Biochemist: A phenylalanine sits on a strand at this site on HigB, a type II toxin-antitoxin system toxin from Bacteroidota. The binder is an antibody Fv.

Target: MVVISKTILNHFGLSHSDAADALNEWYEAVKSADWNNLAEIKQTFNSVDYVKNNRYVFNIKGNRYRLVALIFFNVRTVYIKWIGTHAEYDKIENIATIDLKKL

Starting design: VH: EVQLVQSGAEVKKPGESLKISCKGSGYLFEYSLTGWVRQMPGKGLEWMGVILLVISFIRYSPSFQGQVTISADKSISTAYLQWSSLKASDTAMYYCAREVDENDEEDDDYQRSVWGKGTTVTVSS VL: QSVLTQPPSASGTPGQRVTISCSGSSSYFRRNNIYWYQQLPGTAPKLFIYRANKRASGVPDRFSGSKSGTSASLAISGLRSEDEADYYCAALDVFIPLTVFGTGTKVTVL

Folding the sequences together gives this model.
Amino acid sequence: MVVISKTILNHFGLSHSDAADALNEWYEAVKSADWNNLAEIKQTFNSVDYVKNNRYVFNIKGNRYRLVALIFFNVRTVYIKWIGTHAEYDKIENIATIDLKKL
Amino acid sequence: EVQLVQSGAEVKKPGESLKISCKGSGYLFEYSLTGWVRQMPGKGLEWMGVILLVISFIRYSPSFQGQVTISADKSISTAYLQWSSLKASDTAMYYCAREVDENDEEDDDYQRSVWGKGTTVTVSS
Amino acid sequence: QSVLTQPPSASGTPGQRVTISCSGSSSYFRRNNIYWYQQLPGTAPKLFIYRANKRASGVPDRFSGSKSGTSASLAISGLRSEDEADYYCAALDVFIPLTVFGTGTKVTVL
Repeated sequence: MVVISKTILNHFGLSHSDAADALNEWYEAVKSADWNNLAEIKQTFNSVDYVKNNRYVFNIKGNRYRLVALIFFNVRTVYIKWIGTHAEYDKIENIATIDLKKL
Repeated sequence: EVQLVQSGAEVKKPGESLKISCKGSGYLFEYSLTGWVRQMPGKGLEWMGVILLVISFIRYSPSFQGQVTISADKSISTAYLQWSSLKASDTAMYYCAREVDENDEEDDDYQRSVWGKGTTVTVSS
Repeated sequence: QSVLTQPPSASGTPGQRVTISCSGSSSYFRRNNIYWYQQLPGTAPKLFIYRANKRASGVPDRFSGSKSGTSASLAISGLRSEDEADYYCAALDVFIPLTVFGTGTKVTVL
């Protein structure tokens, strides 16, 4: 998959050093993947959730961090929109429909 | 109610420019693939290209690369198809369509594919 | 260039079964990336079959789709006069993210 972009992961890893290796592993796995649907994502990351409107939620370093991405299989692109702690994720109101620019 | 509303019919002369529009409503326009399709009189459907605004993605069929420009205005949920210099061979019906997305896990999505009613373009002297 | 090939026409009498083939490069038949559209005269195409074999909302169950190897098929069982239309297969190539239409098939009800 094409991943847009590693910059958000690098910035998060600087402020959360215990996430840095897990995020890099996630990034490399996604970059190497060729997914066509959710079932294939689950073969790579079995805990991934589809929410709605192309929005996928990944667990990073067990259940400590959440990563929200848009995935477009038709153009083989993963667009990272947000990353934070589990507690910060729980505060996001209506992740299925919220304007992701506000995250 | 997902809808695509296309601009009205156009009668033009060879060498003139043209920009036709397709306004989407009832869905996240910038997060959906919008495609353009040509149908010449009495002929089949021809895919021209697609746009996905959220990642600034535009792709053209090889037959249309350099022949047309696909663009959009996110603020009014509108895609455009544009010619700098029309030819008589551009006489056709032009459809816009919301493309079916393979990553949709909801099998009962009531409007997986939505087409505009088309814009007739006639190019003659 | 790459083409999904369909027979130019098919016909049947009311109540018969009509089958339309769609063939091309294997890249078009990966997974369930096959769609079928009905186009009535003077109207925009309407999605009938998606993911090779799933009916779109409001499509009668006498329409069915299947996929095998480098081909797909649309079947119309119990043919009716309102089924007289042009039918197009379409595919998305997941390695080359292009939508491709088939050559089209005119179905005539005799």

How should I read the results?

Structural biologist: Every structure and binding outcome here is computed, not measured. Numbering runs sequentially along each chain, without an antibody scheme. Binder residues carry HC or LC, for heavy or light chain; all others are the target's.

Biochemist: What do the mutations HC Y31E and HC E102T do in the first round?

Structural biologist: Predicted binding is much stronger, making this the running best. In CDR-H1, HC Tyr31 rests against Leu70; glutamate keeps that contact and adds salt bridges to Arg55 and Lys81. HC position 102, in CDR-H3, only grazes the target either way. Charge pairing is the likelier explanation, though neither mutation appears alone.

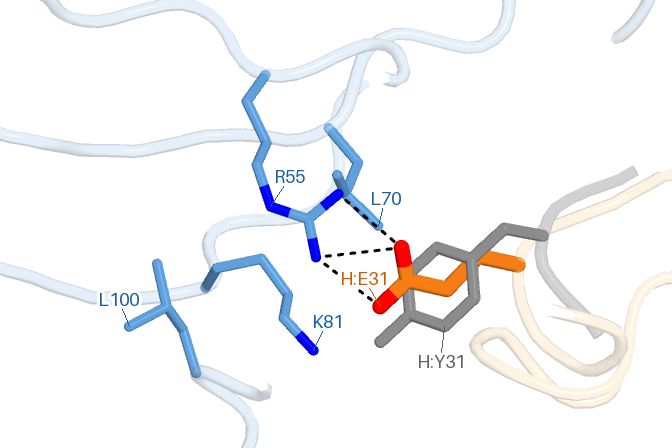
HC Y31E near Arg55, Leu70 and Lys81, with the old side chain gray, the new one orange and target residues blue. Here and below, any dashes link polar atoms that lie close in one sampled model; the discussion ignores those that don't recur across predictions.

Biochemist: What about HC E31Y, HC F57W and LC Y35F?

Structural biologist: That design is far less likely to bind, by the model. Tyrosine cannot make the salt bridges of HC Glu31, and tryptophan adds bulk where HC Phe57 meets Val75. LC Tyr35 only brushes Asn74. The variant has no reliable placement, so its contacts are unknown.

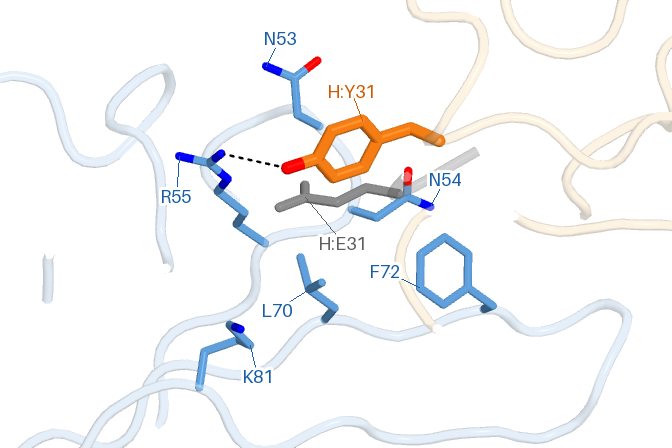
HC E31Y with target Arg55, Leu70 and Lys81.

Biochemist: And HC L52Y with HC D101G?

Structural biologist: They are expected to hurt badly. HC Leu52, in CDR-H2, leans on Phe72, while HC Asp101 lies along Phe72 to Asn74 and hydrogen-bonds to the backbone of Phe73 and Asn74. Glycine removes that side chain and tyrosine may crowd Phe72, but the modelled complex is too uncertain to tell.

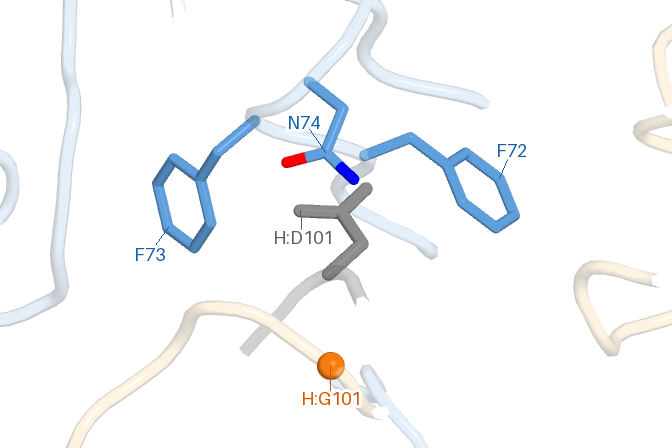
HC D101G with target Phe72, Phe73 and Asn74.

Biochemist: How do HC D107N and LC R31Y fare?

Structural biologist: Predicted binding is weaker. HC Asn107 finds Tyr50, where aspartate has no steady partner. In CDR-L1, tyrosine stays against Asn36 but gives up the arginine's salt bridge to Asp34, which may outweigh the added packing.

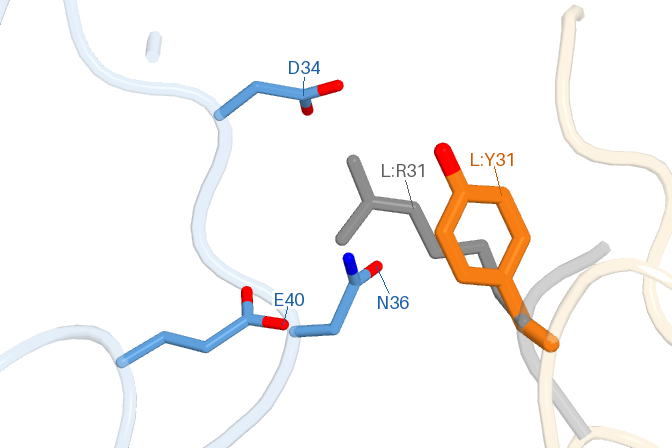
LC R31Y with target Asp34, Asn36 and Glu40.

Biochemist: What happens with HC V54P and HC N103I?

Structural biologist: The antibody is predicted to bind far worse. In the running best, HC Val54 touches Phe72 and Tyr79, and HC Asn103 meets Phe73 and hydrogen-bonds to Tyr56. Proline might distort CDR-H2, and isoleucine lacks the polar amide, but no dependable structure emerges to check either idea.

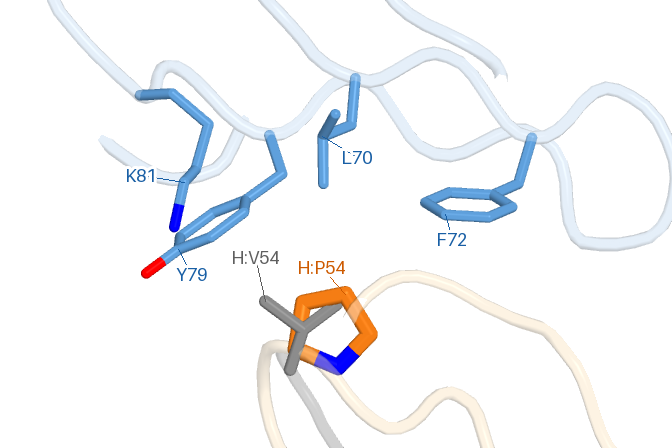
HC V54P with target Leu70, Phe72 and Tyr79.

Biochemist: And HC L52V with LC L92Y?

Structural biologist: The pair is expected to hurt. HC position 52 still meets Phe72, and LC position 92, in CDR-L3, still meets Asn74. HC Leu33 and HC Ile55 gain contact with Phe72, while LC Pro97 leaves Val75. Those exchanges don't clearly explain the decline.

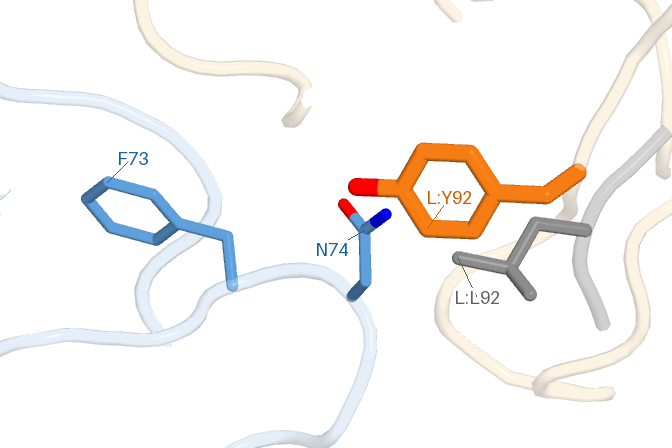
LC L92Y with target Phe73 and Asn74.

Biochemist: What of HC E30D, HC L52Y and LC L92I?

Structural biologist: Predicted binding is much weaker, with no trustworthy arrangement to inspect. HC Glu30 pairs with Lys101 while sitting near the like-charged Asp99, and a shorter acid might miss the lysine. The two leucines touch Phe72 and Asn74. Both designs containing HC Tyr52 fare poorly, which suggests crowding without proving it.

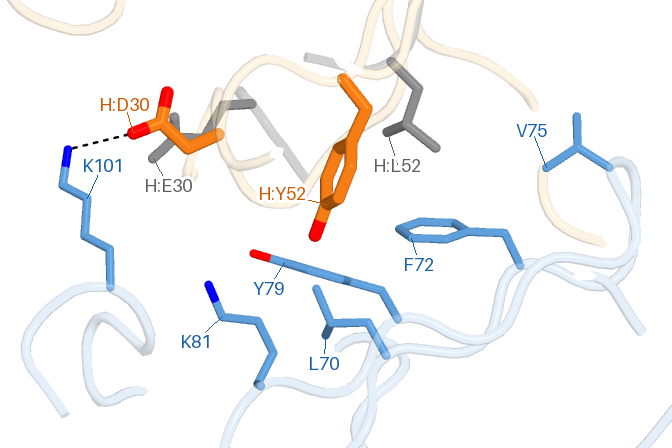
HC L52Y and HC E30D with target Phe72, Val75 and Lys101.

Biochemist: How about HC F57P and HC D101H?

Structural biologist: By the model, this is far less likely to bind. Proline loses the phenylalanine's contact with Val75, and histidine merely skims Phe73 and Asn74, without the aspartate's hydrogen bonds. The antibody shifts, shedding contacts with Phe72, Phe73 and Thr77. A carboxylate probably suits that stretch of backbone better than a ring.

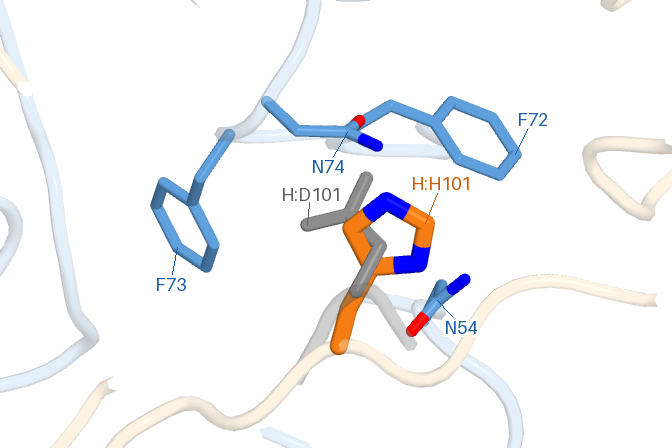
HC D101H with target Asn54, Phe73 and Asn74.

Biochemist: What do HC D107A, LC R31H and LC Y35L give?

Structural biologist: A design predicted to bind worse. LC His31 hydrogen-bonds to Asn36, but the Asp34 salt bridge goes, plausibly because histidine is shorter and mostly neutral. LC Leu35 loses a faint touch on Asn74, and HC position 107 has no lasting contact before or after.

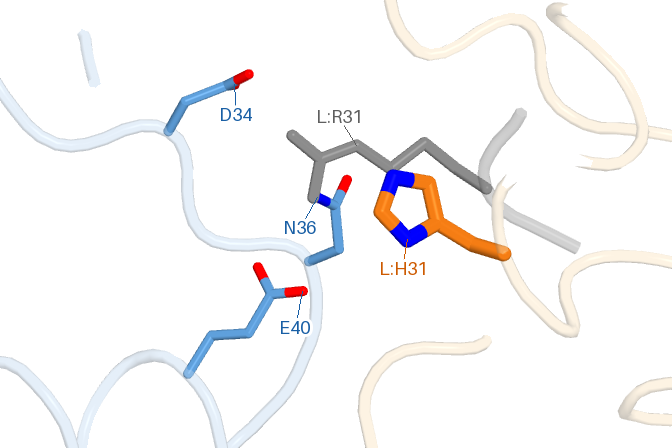
LC R31H with target Asp34, Asn36 and Glu40.

Biochemist: And HC L52V, HC T102L and LC R31Y together?

Structural biologist: They are expected to hurt greatly. HC Val52 keeps Phe72, and HC Leu102 presses on Phe73 and Asn74, where threonine hardly engages. However, HC Asp101 loses its packing on Asn74 and HC Asn103 leaves Phe73, so leucine may displace its neighbours. The Asp34 salt bridge disappears again.

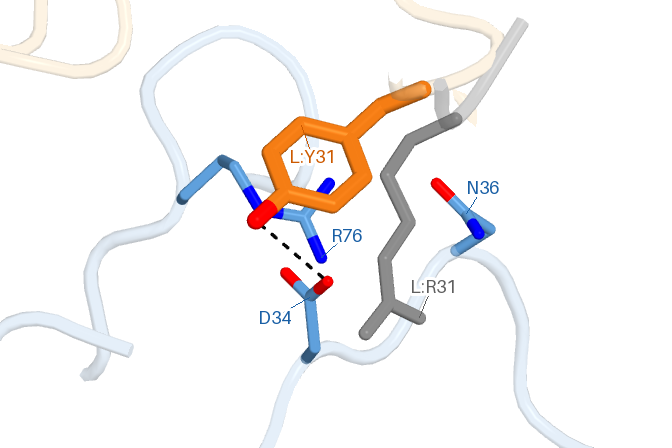
LC R31Y with target Asp34, Asn36 and Arg76, the old binder laid onto the new pose.

Biochemist: What about HC L33F and HC V54I?

Structural biologist: This is predicted to bind better and becomes the running best. HC Leu33 scarcely reaches Asn74 and Val75, whereas phenylalanine settles against both and Phe72. HC Ile54 adds Leu70 to the valine's Phe72 and Tyr79. Both larger side chains seem to fill spare room over a largely hydrophobic surface. CDR-L3 also gains contacts with Asp34, Asn74 and Arg76.

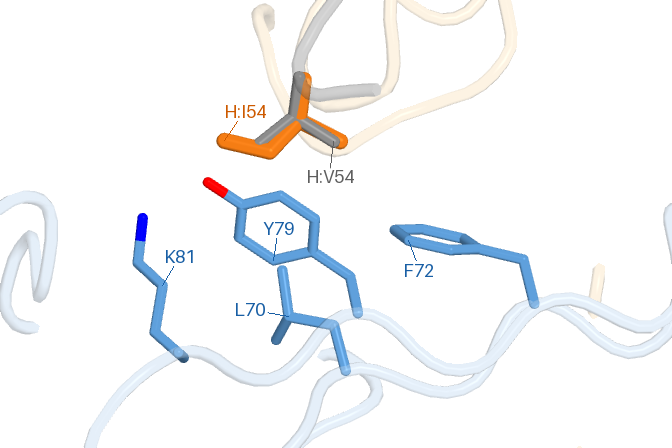
HC V54I with target Leu70, Phe72 and Tyr79.

Biochemist: How does the round with HC L28V, HC V100F and HC R112S go?

Structural biologist: Predicted binding is weaker. HC position 28 trades Asn53 for Asp99, and HC Phe100 loses the backbone hydrogen bond that valine makes to Asn74. HC position 112 has no stable contact either way. Contacts with Phe72, Tyr79 and Asp34 also drop out, perhaps because the added ring disturbs nearby loops.

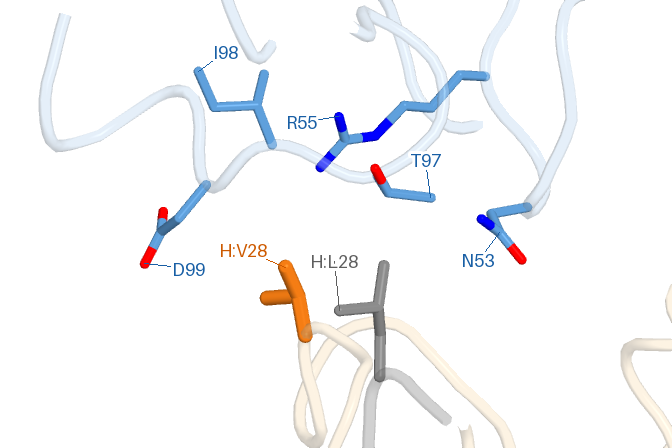
HC L28V with target Asn53 and Asp99.

Biochemist: And HC E31Y with HC N103W?

Structural biologist: That combination is predicted to bind much worse. HC Tyr31 touches Asn53 instead of Leu70 and reduces the Arg55 salt bridge to a hydrogen bond. HC Trp103 keeps Phe73, but CDR-H2 loses contacts with Ile4 and Tyr79. This fits a preference for an acid at HC position 31, although tryptophan's bulk could contribute.

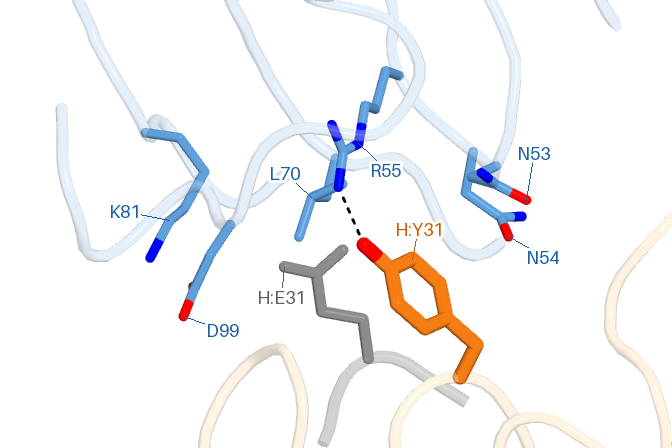
HC E31Y with target Asn53, Arg55 and Leu70.

Biochemist: What comes of HC I55L and LC N33E?

Structural biologist: The model makes binding far less likely. HC Leu55 retains Phe72, Thr77 and Tyr79 but misses Ile4, and LC Glu33 loses the asparagine's light contact with Asn36 and Asn74. Packing around Phe73 and Asn74 loosens too. Either the altered branching or the new charge could be responsible.

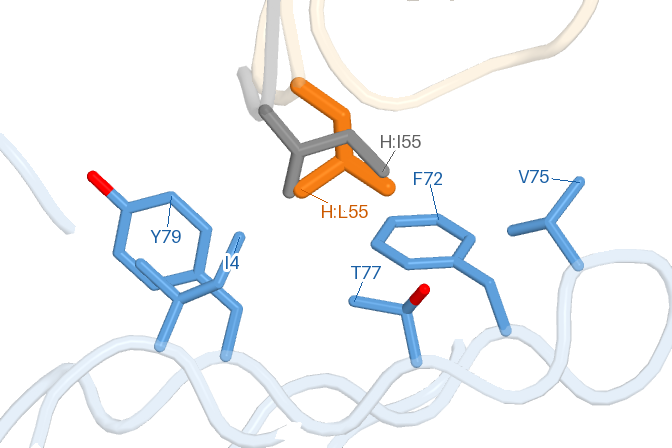
HC I55L with target Ile4, Phe72, Thr77 and Tyr79.

Biochemist: How about HC L28Y, HC N103P and LC L92I?

Structural biologist: They are expected to help, and they join the running best. HC Leu28 touches Asn53, whereas tyrosine lies along Thr97, Ile98 and Asp99, hydrogen-bonding to the backbone of Thr97 and Asp99. HC Pro103 keeps Phe73, adds Tyr50 and may stiffen CDR-H3, which gains hydrogen bonds to Asn53 and Asn54. LC Ile92 meets Asn74 as leucine does. The contributions can't be separated.

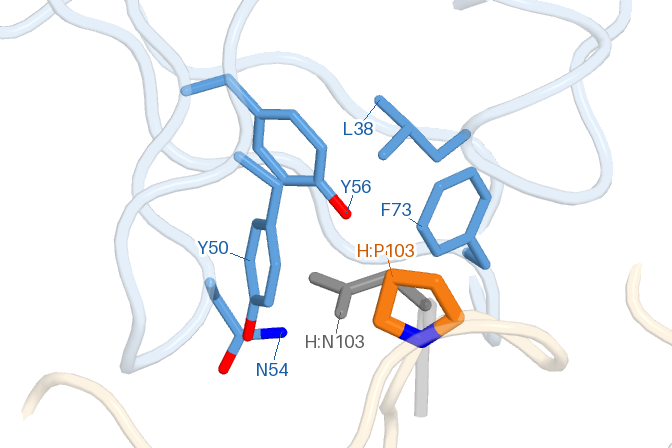
HC N103P with target Tyr50, Tyr56 and Phe73.

Biochemist: And HC I55F with HC Q111H?

Structural biologist: The result is less likely to bind, by the model. HC Phe55 touches the same residues as isoleucine, but HC His111 loses the glutamine's hydrogen bond to Asn54. HC Asp108 also releases the Asn53 backbone, and HC Phe33 leaves Asn74. The lost polar contacts may outweigh fresh packing on Leu70 and Lys101.

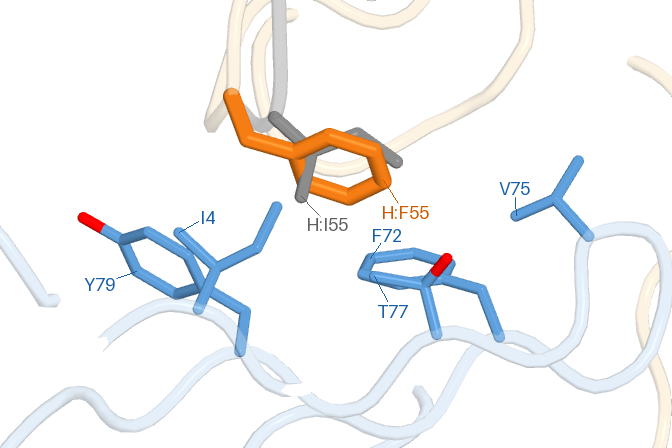
HC I55F with target Ile4, Phe72, Thr77 and Tyr79.

Biochemist: Which design is best overall?

Structural biologist: The one carrying HC L28Y, Y31E, L33F, V54I, E102T and N103P, plus LC L92I. It is predicted to bind far better than the start, with a confidently modelled interface.

Final design: VH: EVQLVQSGAEVKKPGESLKISCKGSGYYFEESFTGWVRQMPGKGLEWMGVILLIISFIRYSPSFQGQVTISADKSISTAYLQWSSLKASDTAMYYCAREVDTPDEEDDDYQRSVWGKGTTVTVSS VL: QSVLTQPPSASGTPGQRVTISCSGSSSYFRRNNIYWYQQLPGTAPKLFIYRANKRASGVPDRFSGSKSGTSASLAISGLRSEDEADYYCAAIDVFIPLTVFGTGTKVTVL

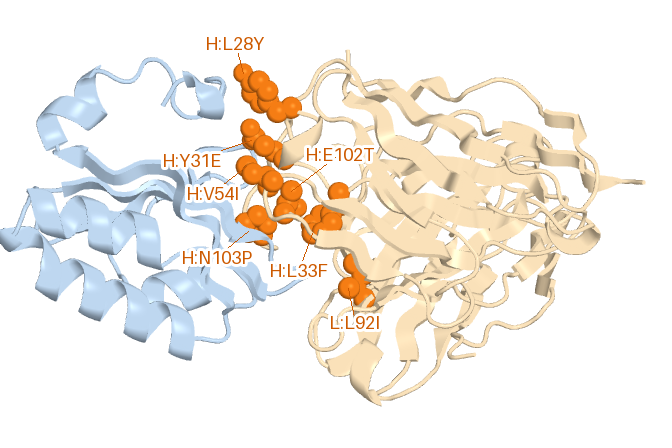
The final complex, with the target pale blue, the binder pale orange and side chains that differ from the start as orange spheres.

Biochemist: So what does this target want from a binder?

Structural biologist: The predictions favor hydrophobic cover over Phe72, Val75 and Tyr79, supplied by HC Phe33, HC Leu52, HC Ile54, HC Ile55 and HC Phe57. Around it, they favor an acid at HC position 31 facing Arg55, HC Asp101 against the backbone of Phe73 and Asn74, and LC Arg31 facing Asp34. HC Tyr28 and HC Pro103 extend the interface toward Thr97 and Tyr50.

They disfavor removing those charges, tyrosine or valine at HC position 52, proline at HC positions 54 and 57, and losing hydrogen bonds to Asn54 or Asn74. Because the mutations come in groups, each preference remains an inference.